A valine on one of the target's helices was the meeting point of this site, touched by a loop and by the second and third helices of the starting binder. The target was a tellurite resistance TerB family protein from a Rhodospirillaceae bacterium, possibly a single domain of it, and the binder was a 69-residue minibinder. All structures and binding outcomes here were predicted by computation, and none was measured.

Target sequence: MTSEPLPAILHDKLHEEVEQFADRDFLKAVLGVSVLCALADDEISIEERFQIDDVLAQDPVLSTFDTTRATRIFDDFAEAVQIDPERARDVLMAKVKRIGESNAKQARTAMRAAWLIIAVDGTITMREDATFCYLCSLAGLEADIVRLGVETAW

Starting binder: LNGMTEEERLRYIMDEIIEEIRKVIKSEGSRVVLKSLNAILIMVGLLLKAGNEDLIEEFLDRVAEEIRQ

In silico complex, binder last:
Amino acid sequence: MTSEPLPAILHDKLHEEVEQFADRDFLKAVLGVSVLCALADDEISIEERFQIDDVLAQDPVLSTFDTTRATRIFDDFAEAVQIDPERARDVLMAKVKRIGESNAKQARTAMRAAWLIIAVDGTITMREDATFCYLCSLAGLEADIVRLGVETAW
Amino acid sequence: LNGMTEEERLRYIMDEIIEEIRKVIKSEGSRVVLKSLNAILIMVGLLLKAGNEDLIEEFLDRVAEEIRQ
């Protein structure tokens, strides 16, 4: 397949599927894990880790797929962390534990997806990895299986 | 697309999304995480709605392979 944009009808269908994403607990779990891992390094803000400020407005690739709901959820979590980081951390950890208790397969999928999202740029810190391992255990999962063979340099 | 089964359509979309992820991984800069977030969540969301757990695992394996390269 080429680098060209998807056909317009298919693009509109993908956009509708994201807006009607029925399992919001799954989406929140993936985004919550990503936020918690970013918080593991107190020296790096969530905005710096993900550089979300102008990306959506100026990136022609992201504008093709438009994930408005996921971006809004992510911004809400980032704002909650700025207001009360200890409470936000507790709430996000409870969401991870809850999905692990209620739907083990979704929890495994969510943690795998979150790991790949975090690992894509190849820069996962020791603290981020330790936080990820803790979140896996909270969800009842073994981190080695979740990482899908994508290891850190250290 | 009109004559395709649901699985055939999902595999077509998955091939397109994997190609986009490959391009994102090869690009420079810090925007890689946001672009990958978009592509991964779209594909997993479609596969969850379709209820096809085997394809979800296949998709994640393919993303992991792209990252390892």

Each trial made its substitutions together on the current lead, initially the starting binder.

Summary for the first trial, L34E, L37Y and I40M: a large predicted setback. All sat on the binder's second helix, where L37 had rested on target L31 and I117, I40 had rested on target L116 and I117, and L34 had only grazed the surface. Added charge or bulk may have disturbed this nonpolar face, but the variant could not be placed reliably, so the cause stayed open.

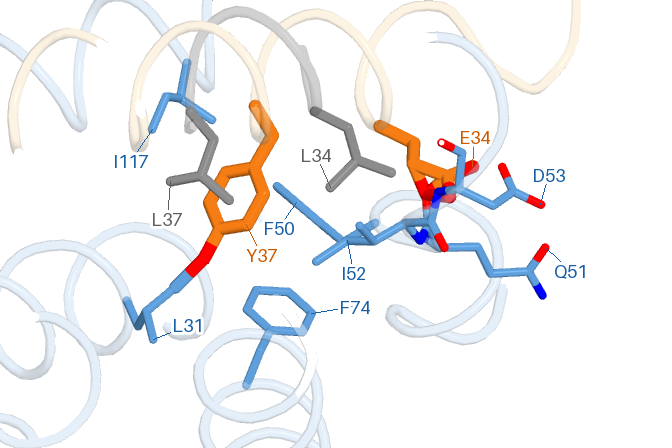
L34E and L37Y near target L31, F50, I52 and I117, with old side chains gray, new ones orange and target residues blue. Here and below, any dashes link polar atoms that lie close in one sampled model; the text follows the consensus of the predictions, so the two can differ.

Carrying V33I, L34V and E57R, the modelled complex appeared far less stable than the current lead. Binder V33 had touched target F50 and D121, while E57, on the third helix, had formed a salt bridge with target R112. An arginine there would face a like charge, a plausible penalty, although no dependable structure emerged to show it.

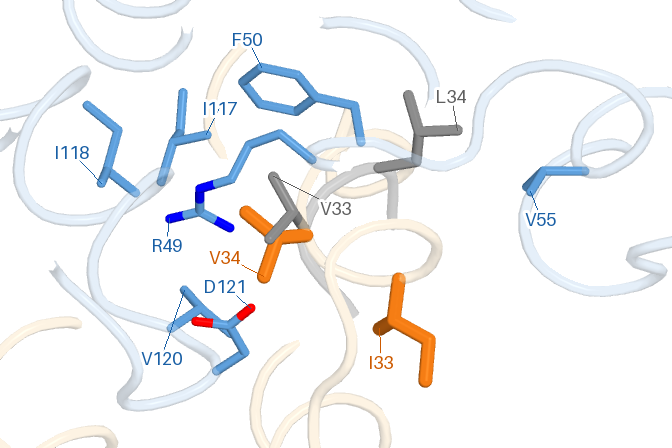
L34V and V33I, laid onto the earlier pose, near target F50, V55 and D121.

The next trial made two changes, E16Y and E53I, and the predicted outcome was a steep decline. Binder E16, on the first helix, had lacked a steady partner, whereas E53, on the third, had paired with target K105. Isoleucine could not keep that salt bridge, but with the variant's position uncertain, neither substitution could be blamed alone.

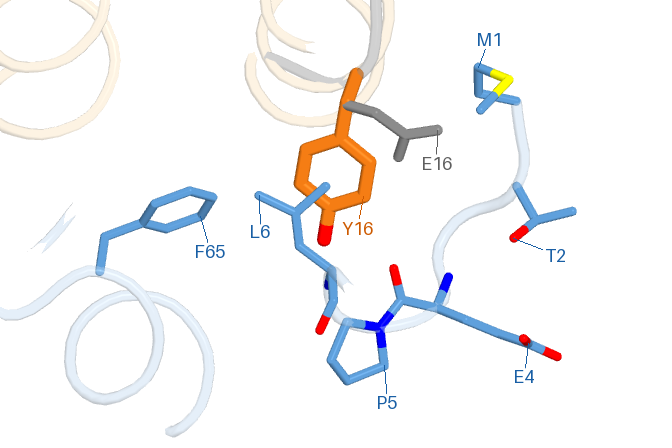
E16Y, laid onto the earlier pose, near target P5, L6 and F65.

When E16D, L37A and V63H were introduced, the computed verdict was severe impairment. Alanine shortened the side chain that had reached target L31 and I117, and histidine put a polar ring where binder V63 had met target L116. Either might have weakened the nonpolar packing, though again no trustworthy arrangement was found.

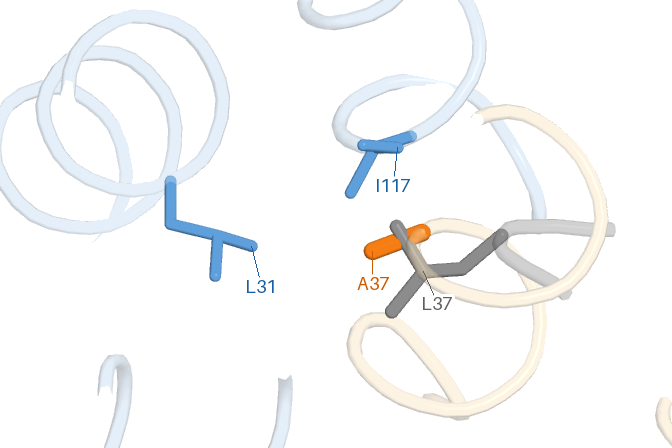
L37A beside target L31 and I117.

Computed for E16Q, E20D, L37R and E53L: weaker binding, a plain loss this time. Binder E20 had only brushed target V61. The variant gave up the glutamate that paired with target K105 and brought a long, charged side chain toward target L31 and I117. Its placement was too uncertain to separate those effects.

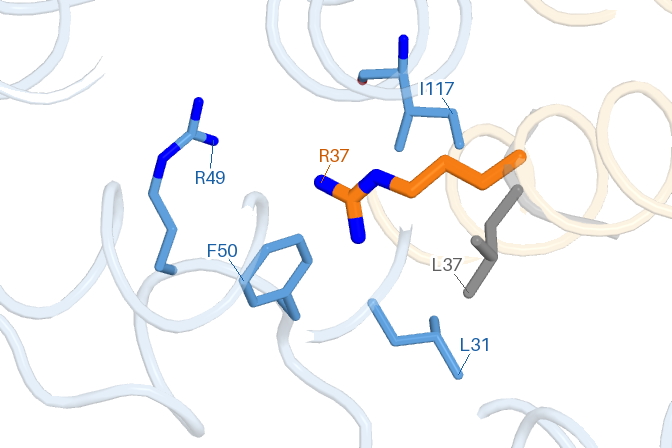
L37R, laid onto the earlier pose, near target L31, R49, F50 and I117.

The binder was next changed by E19L and L37D, with no net effect on predicted binding. Binder position 19 had no steady partner before or after. D37 kept target I117 but lost L31, and as the binder shifted, its I13, A64 and I67 picked up target V61, L116 and A119, respectively. Those gains may have offset the loss, so leucine at 37 did not seem indispensable. The starting binder remained the current lead.

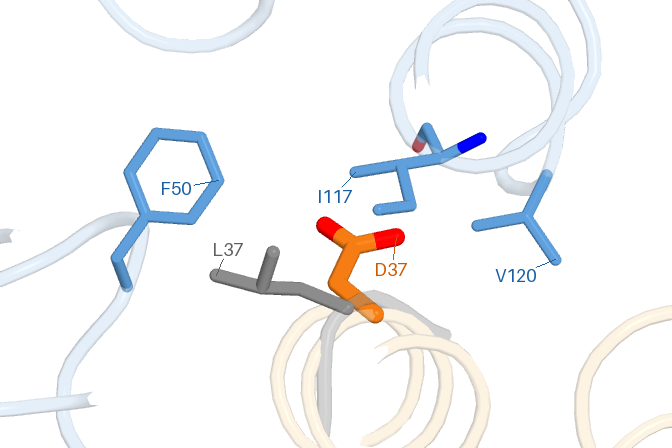
L37D near target F50, I117 and V120, with the old binder laid onto the new pose.

Summary for V32S and I42M: a major predicted setback. On the binder's second helix, V32 had lain against target V120 and D121, and I42 against target L14, V18, F65 and T67. Serine offers less nonpolar surface, and methionine trades a branched shape for a flexible one. Either could have mattered, but the complex was too uncertain to tell.

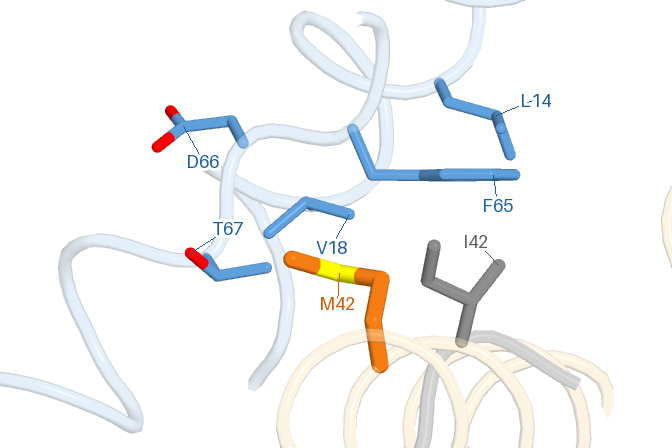
I42M among target L14, V18, F65 and T67.

Carrying V33M, L48M and E57Q, the modelled complex appeared far more stable than the current lead. Binder M33 kept target F50, let go of D121 and reached R49 and I118. M48, late in the second helix, kept target F26 and added Q106. Q57 exchanged the salt bridge for hydrogen bonds to target T109 and R112, as an amide that both donates and accepts can do. The binder also shifted, and its N38 gained hydrogen bonds to target T68 and the F65 backbone. Longer reach and better polar pairing probably shared the credit. This variant became the current lead.

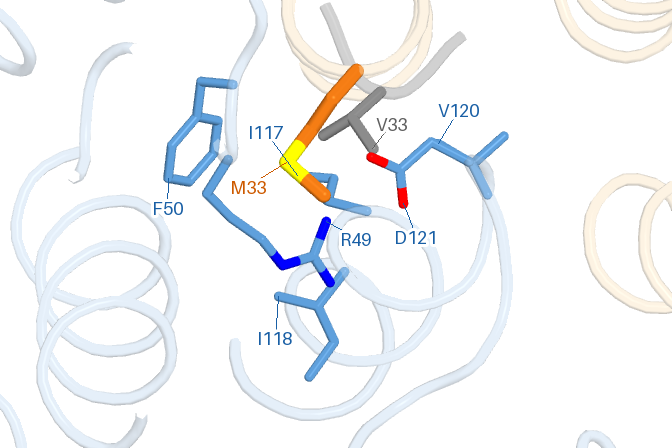
V33M near target R49, F50, I118 and D121.

Another trial made the changes M33Y, K49M, I56T and Q57H, and predicted binding declined sharply. The binder adopted a different pose. Its Y33 lay on target A38, I117 and I118, its M49 met target D23 and could not keep the lysine's salt bridge to target E17, and its H57 left target T109 and R112 for W154. Position 56 still only skimmed target T109. The new contacts apparently did not repay those abandoned.

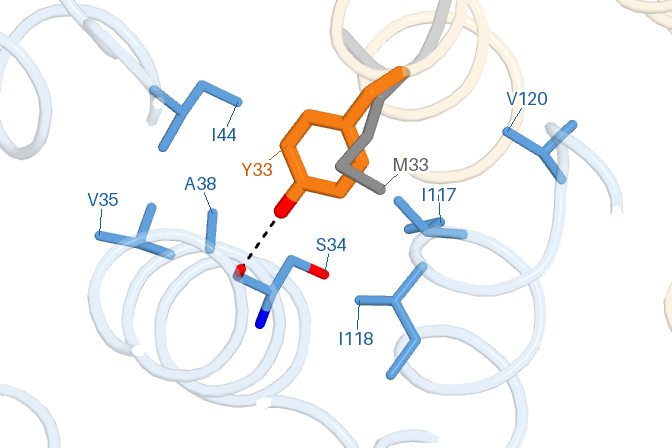
M33Y near target A38, I117 and I118, with the old binder laid onto the new pose.

When G29N and S30Y were introduced where the binder's loop entered its second helix, the computed verdict was heavy impairment. Both original residues had scarcely met the target. N29 found no steady partner, Y30 reached target I52, and binder R68 lost target V150. These small differences did not explain so large a drop.

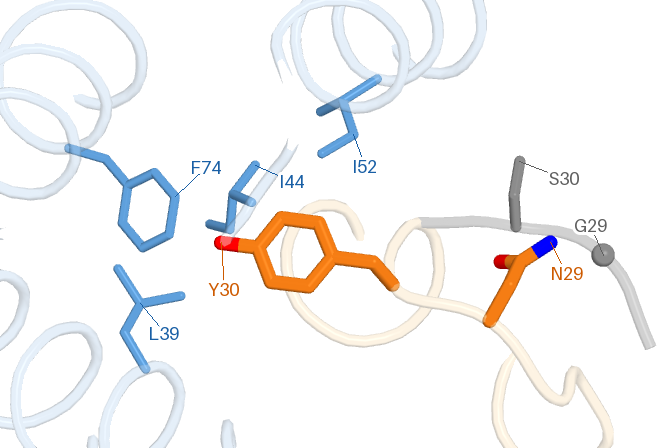
S30Y and G29N near target L39, I44 and I52, with the old binder laid onto the new pose.

Computed for L37F and R68H: much weaker binding. Binder F37 kept target L31 and I117 and added A70, but the binder moved and its N38 lost the hydrogen bond to the target F65 backbone. Near the end of the third helix, R68 had hydrogen-bonded to the target L148 backbone and touched V150. The shorter histidine held neither, which probably contributed.

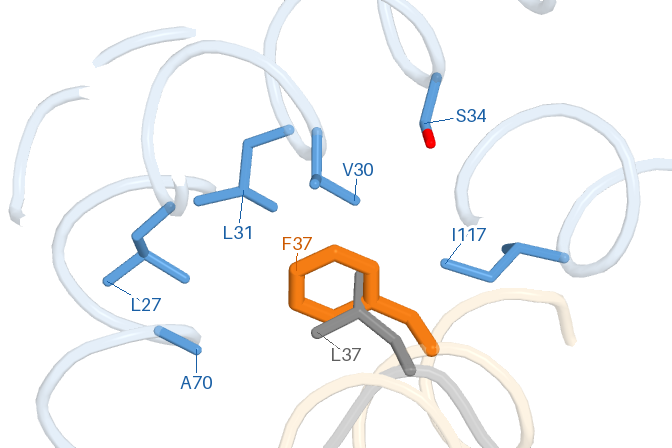
L37F near target L31, A70 and I117.

The binder was then changed by L37F and L60I, and a large predicted impairment followed. Binder F37 touched the same target residues as the leucine had, while I60, on the third helix, kept target R112 and L116 but lost A113. The binder shifted, and its N38 lost both hydrogen bonds. Two losses with phenylalanine at 37 suggested that a rigid ring fitted poorly there, although it was never tested alone.

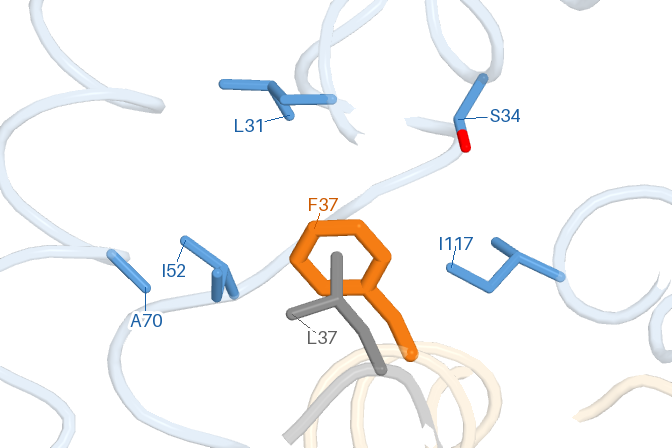
L37F beside target L31, I52 and I117.

Summary for I40F and Q57N: a large predicted setback. Binder F40 added target A113 to L116 and I117, while N57, one carbon shorter than glutamine, kept the hydrogen bond to target R112 but lost T109. In the shifted complex, binder S36 also left target V120. The larger ring may have displaced the second helix, and the shorter amide may have lacked reach.

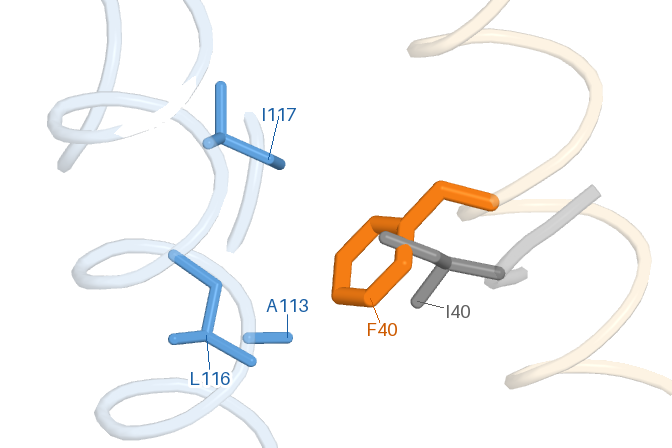
I40F against target A113, L116 and I117.

Carrying G29S, L46F and I67V, the modelled complex appeared much less stable than the current lead. Binder S29 had no steady partner, and F46, on the second helix, added target K13 to L14 and E17. On the third helix, V67 kept target A119 and V120 but lost L116. The binder moved, and its N38 and R68 lost hydrogen bonds. Trimming position 67 may have loosened that end of the interface.

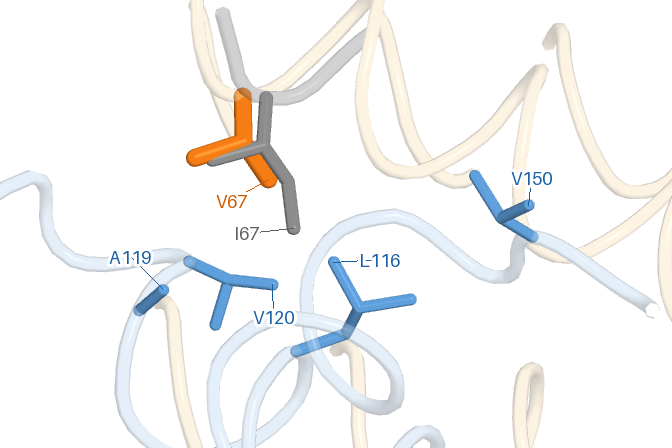
I67V near target L116, A119, V120 and V150.

The following trial made the changes K35F and L46I, and the predicted outcome was an improvement. Binder K35 had leaned on target L62, whereas F35 spread across target L6, L10 and F65, nonpolar partners well suited to an aromatic ring. Binder I46 exchanged target L14 and E17 for K13, and binder K49 lost its salt bridge to target E17. The ring's packing plausibly outweighed these losses, though its share was not isolated. This variant became the current lead.

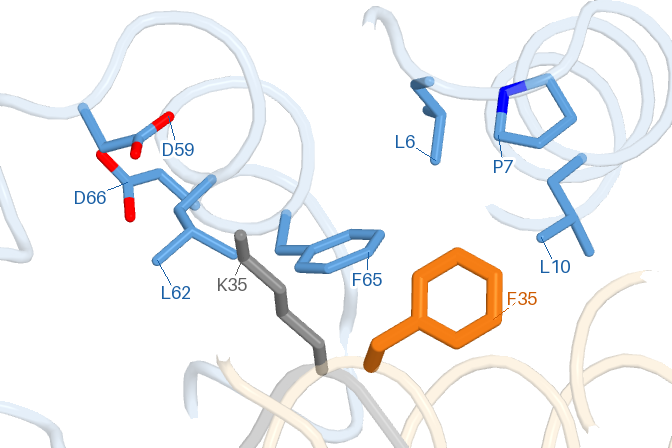
K35F near target L6, L10, L62 and F65.

When E16Y, Q57E and I67K were introduced, the computed verdict was severe impairment. Binder position 16 moved from target I9 to V61, and E57 replaced the hydrogen bonds to target T109 and R112 with salt bridges to R108 and R112. Binder K67 hydrogen-bonded to the backbone of target A119 and G122 but gave up L116 and V150. The shift also pulled binder M33 off target F50 and I118. The new polar links apparently could not make up for the lost packing.

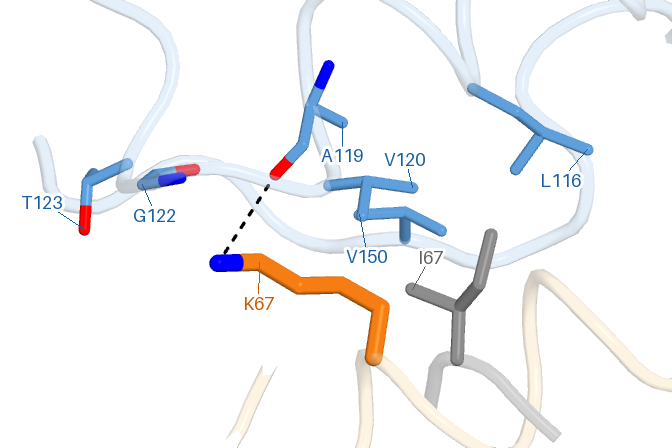
I67K near target L116, A119, G122 and V150.

The binder was changed by E16Y, M33K, L37K and I56A, and what followed was a predicted enhancement. Binder Y16 left target I9 to lie on V61 and D59, hydrogen-bonding to the latter. K33 gave up target F50, I118 and V120 but hydrogen-bonded to the D121 backbone. K37 lost target L31 and F50, kept I117 and formed a salt bridge with D121, while A56 still only grazed target T109. Lysine's carbon chain and charged tip seemed to suit this border between nonpolar and acidic surface, even though the shifted pose left binder E20 near the like charge of target D59. Tyrosine at 16 had also appeared in two losing variants, so its own value remained uncertain. This variant became the current lead.

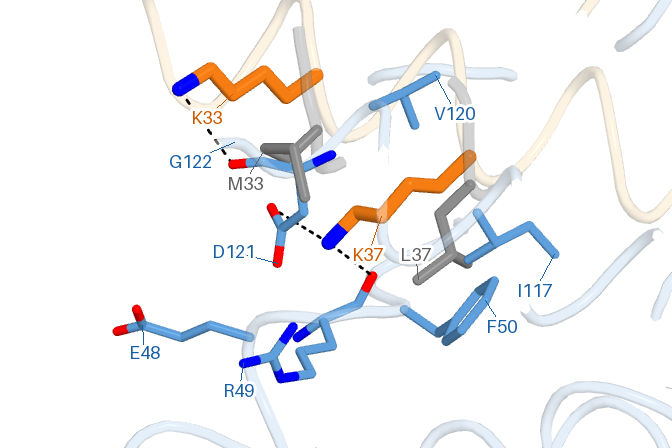
L37K and M33K near target I117, V120 and D121, with the old binder laid onto the new pose.

That design was the best overall, carrying E16Y, V33K, K35F, L37K, L46I, L48M, I56A and E57Q relative to the start. Its predicted binding was far better than the starting binder's, and its interface was modelled with confidence.

Final binder: LNGMTEEERLRYIMDYIIEEIRKVIKSEGSRVKLFSKNAILIMVGILMKAGNEDLAQEFLDRVAEEIRQ

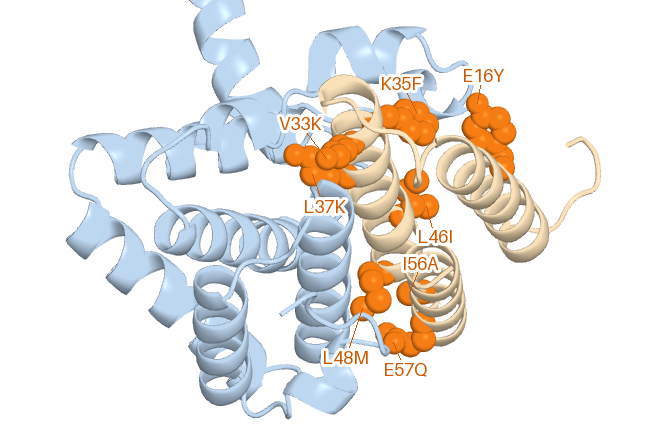
The whole final complex, with the target pale blue, the binder pale orange and side chains that differ from the start as orange spheres.

The predictions favored a nonpolar core over target A113, L116, I117 and V120, supplied by binder I40, L60, V63 and I67. Binder L41, V44 and M48 covered the area around target F26, while F35, which finally lay on target V55, D59 and L62, joined I42 on the patch around L62. Around these, the favored polar groups were lysines at binder 33 and 37 facing target D121, glutamine at 57 spanning target T109 and R112, and arginine at 68 reaching the target L148 backbone.

The predictions disfavored variants with aromatic rings at binder 33, 37 or 40, valine or lysine at 67, histidine at 68, or a nonpolar residue replacing E53 beside target K105. Every substitution came in combination, so these cautions were tentative. Overall, the models favored keeping the aliphatic core intact and matching side-chain length and charge to the polar residues at its rim.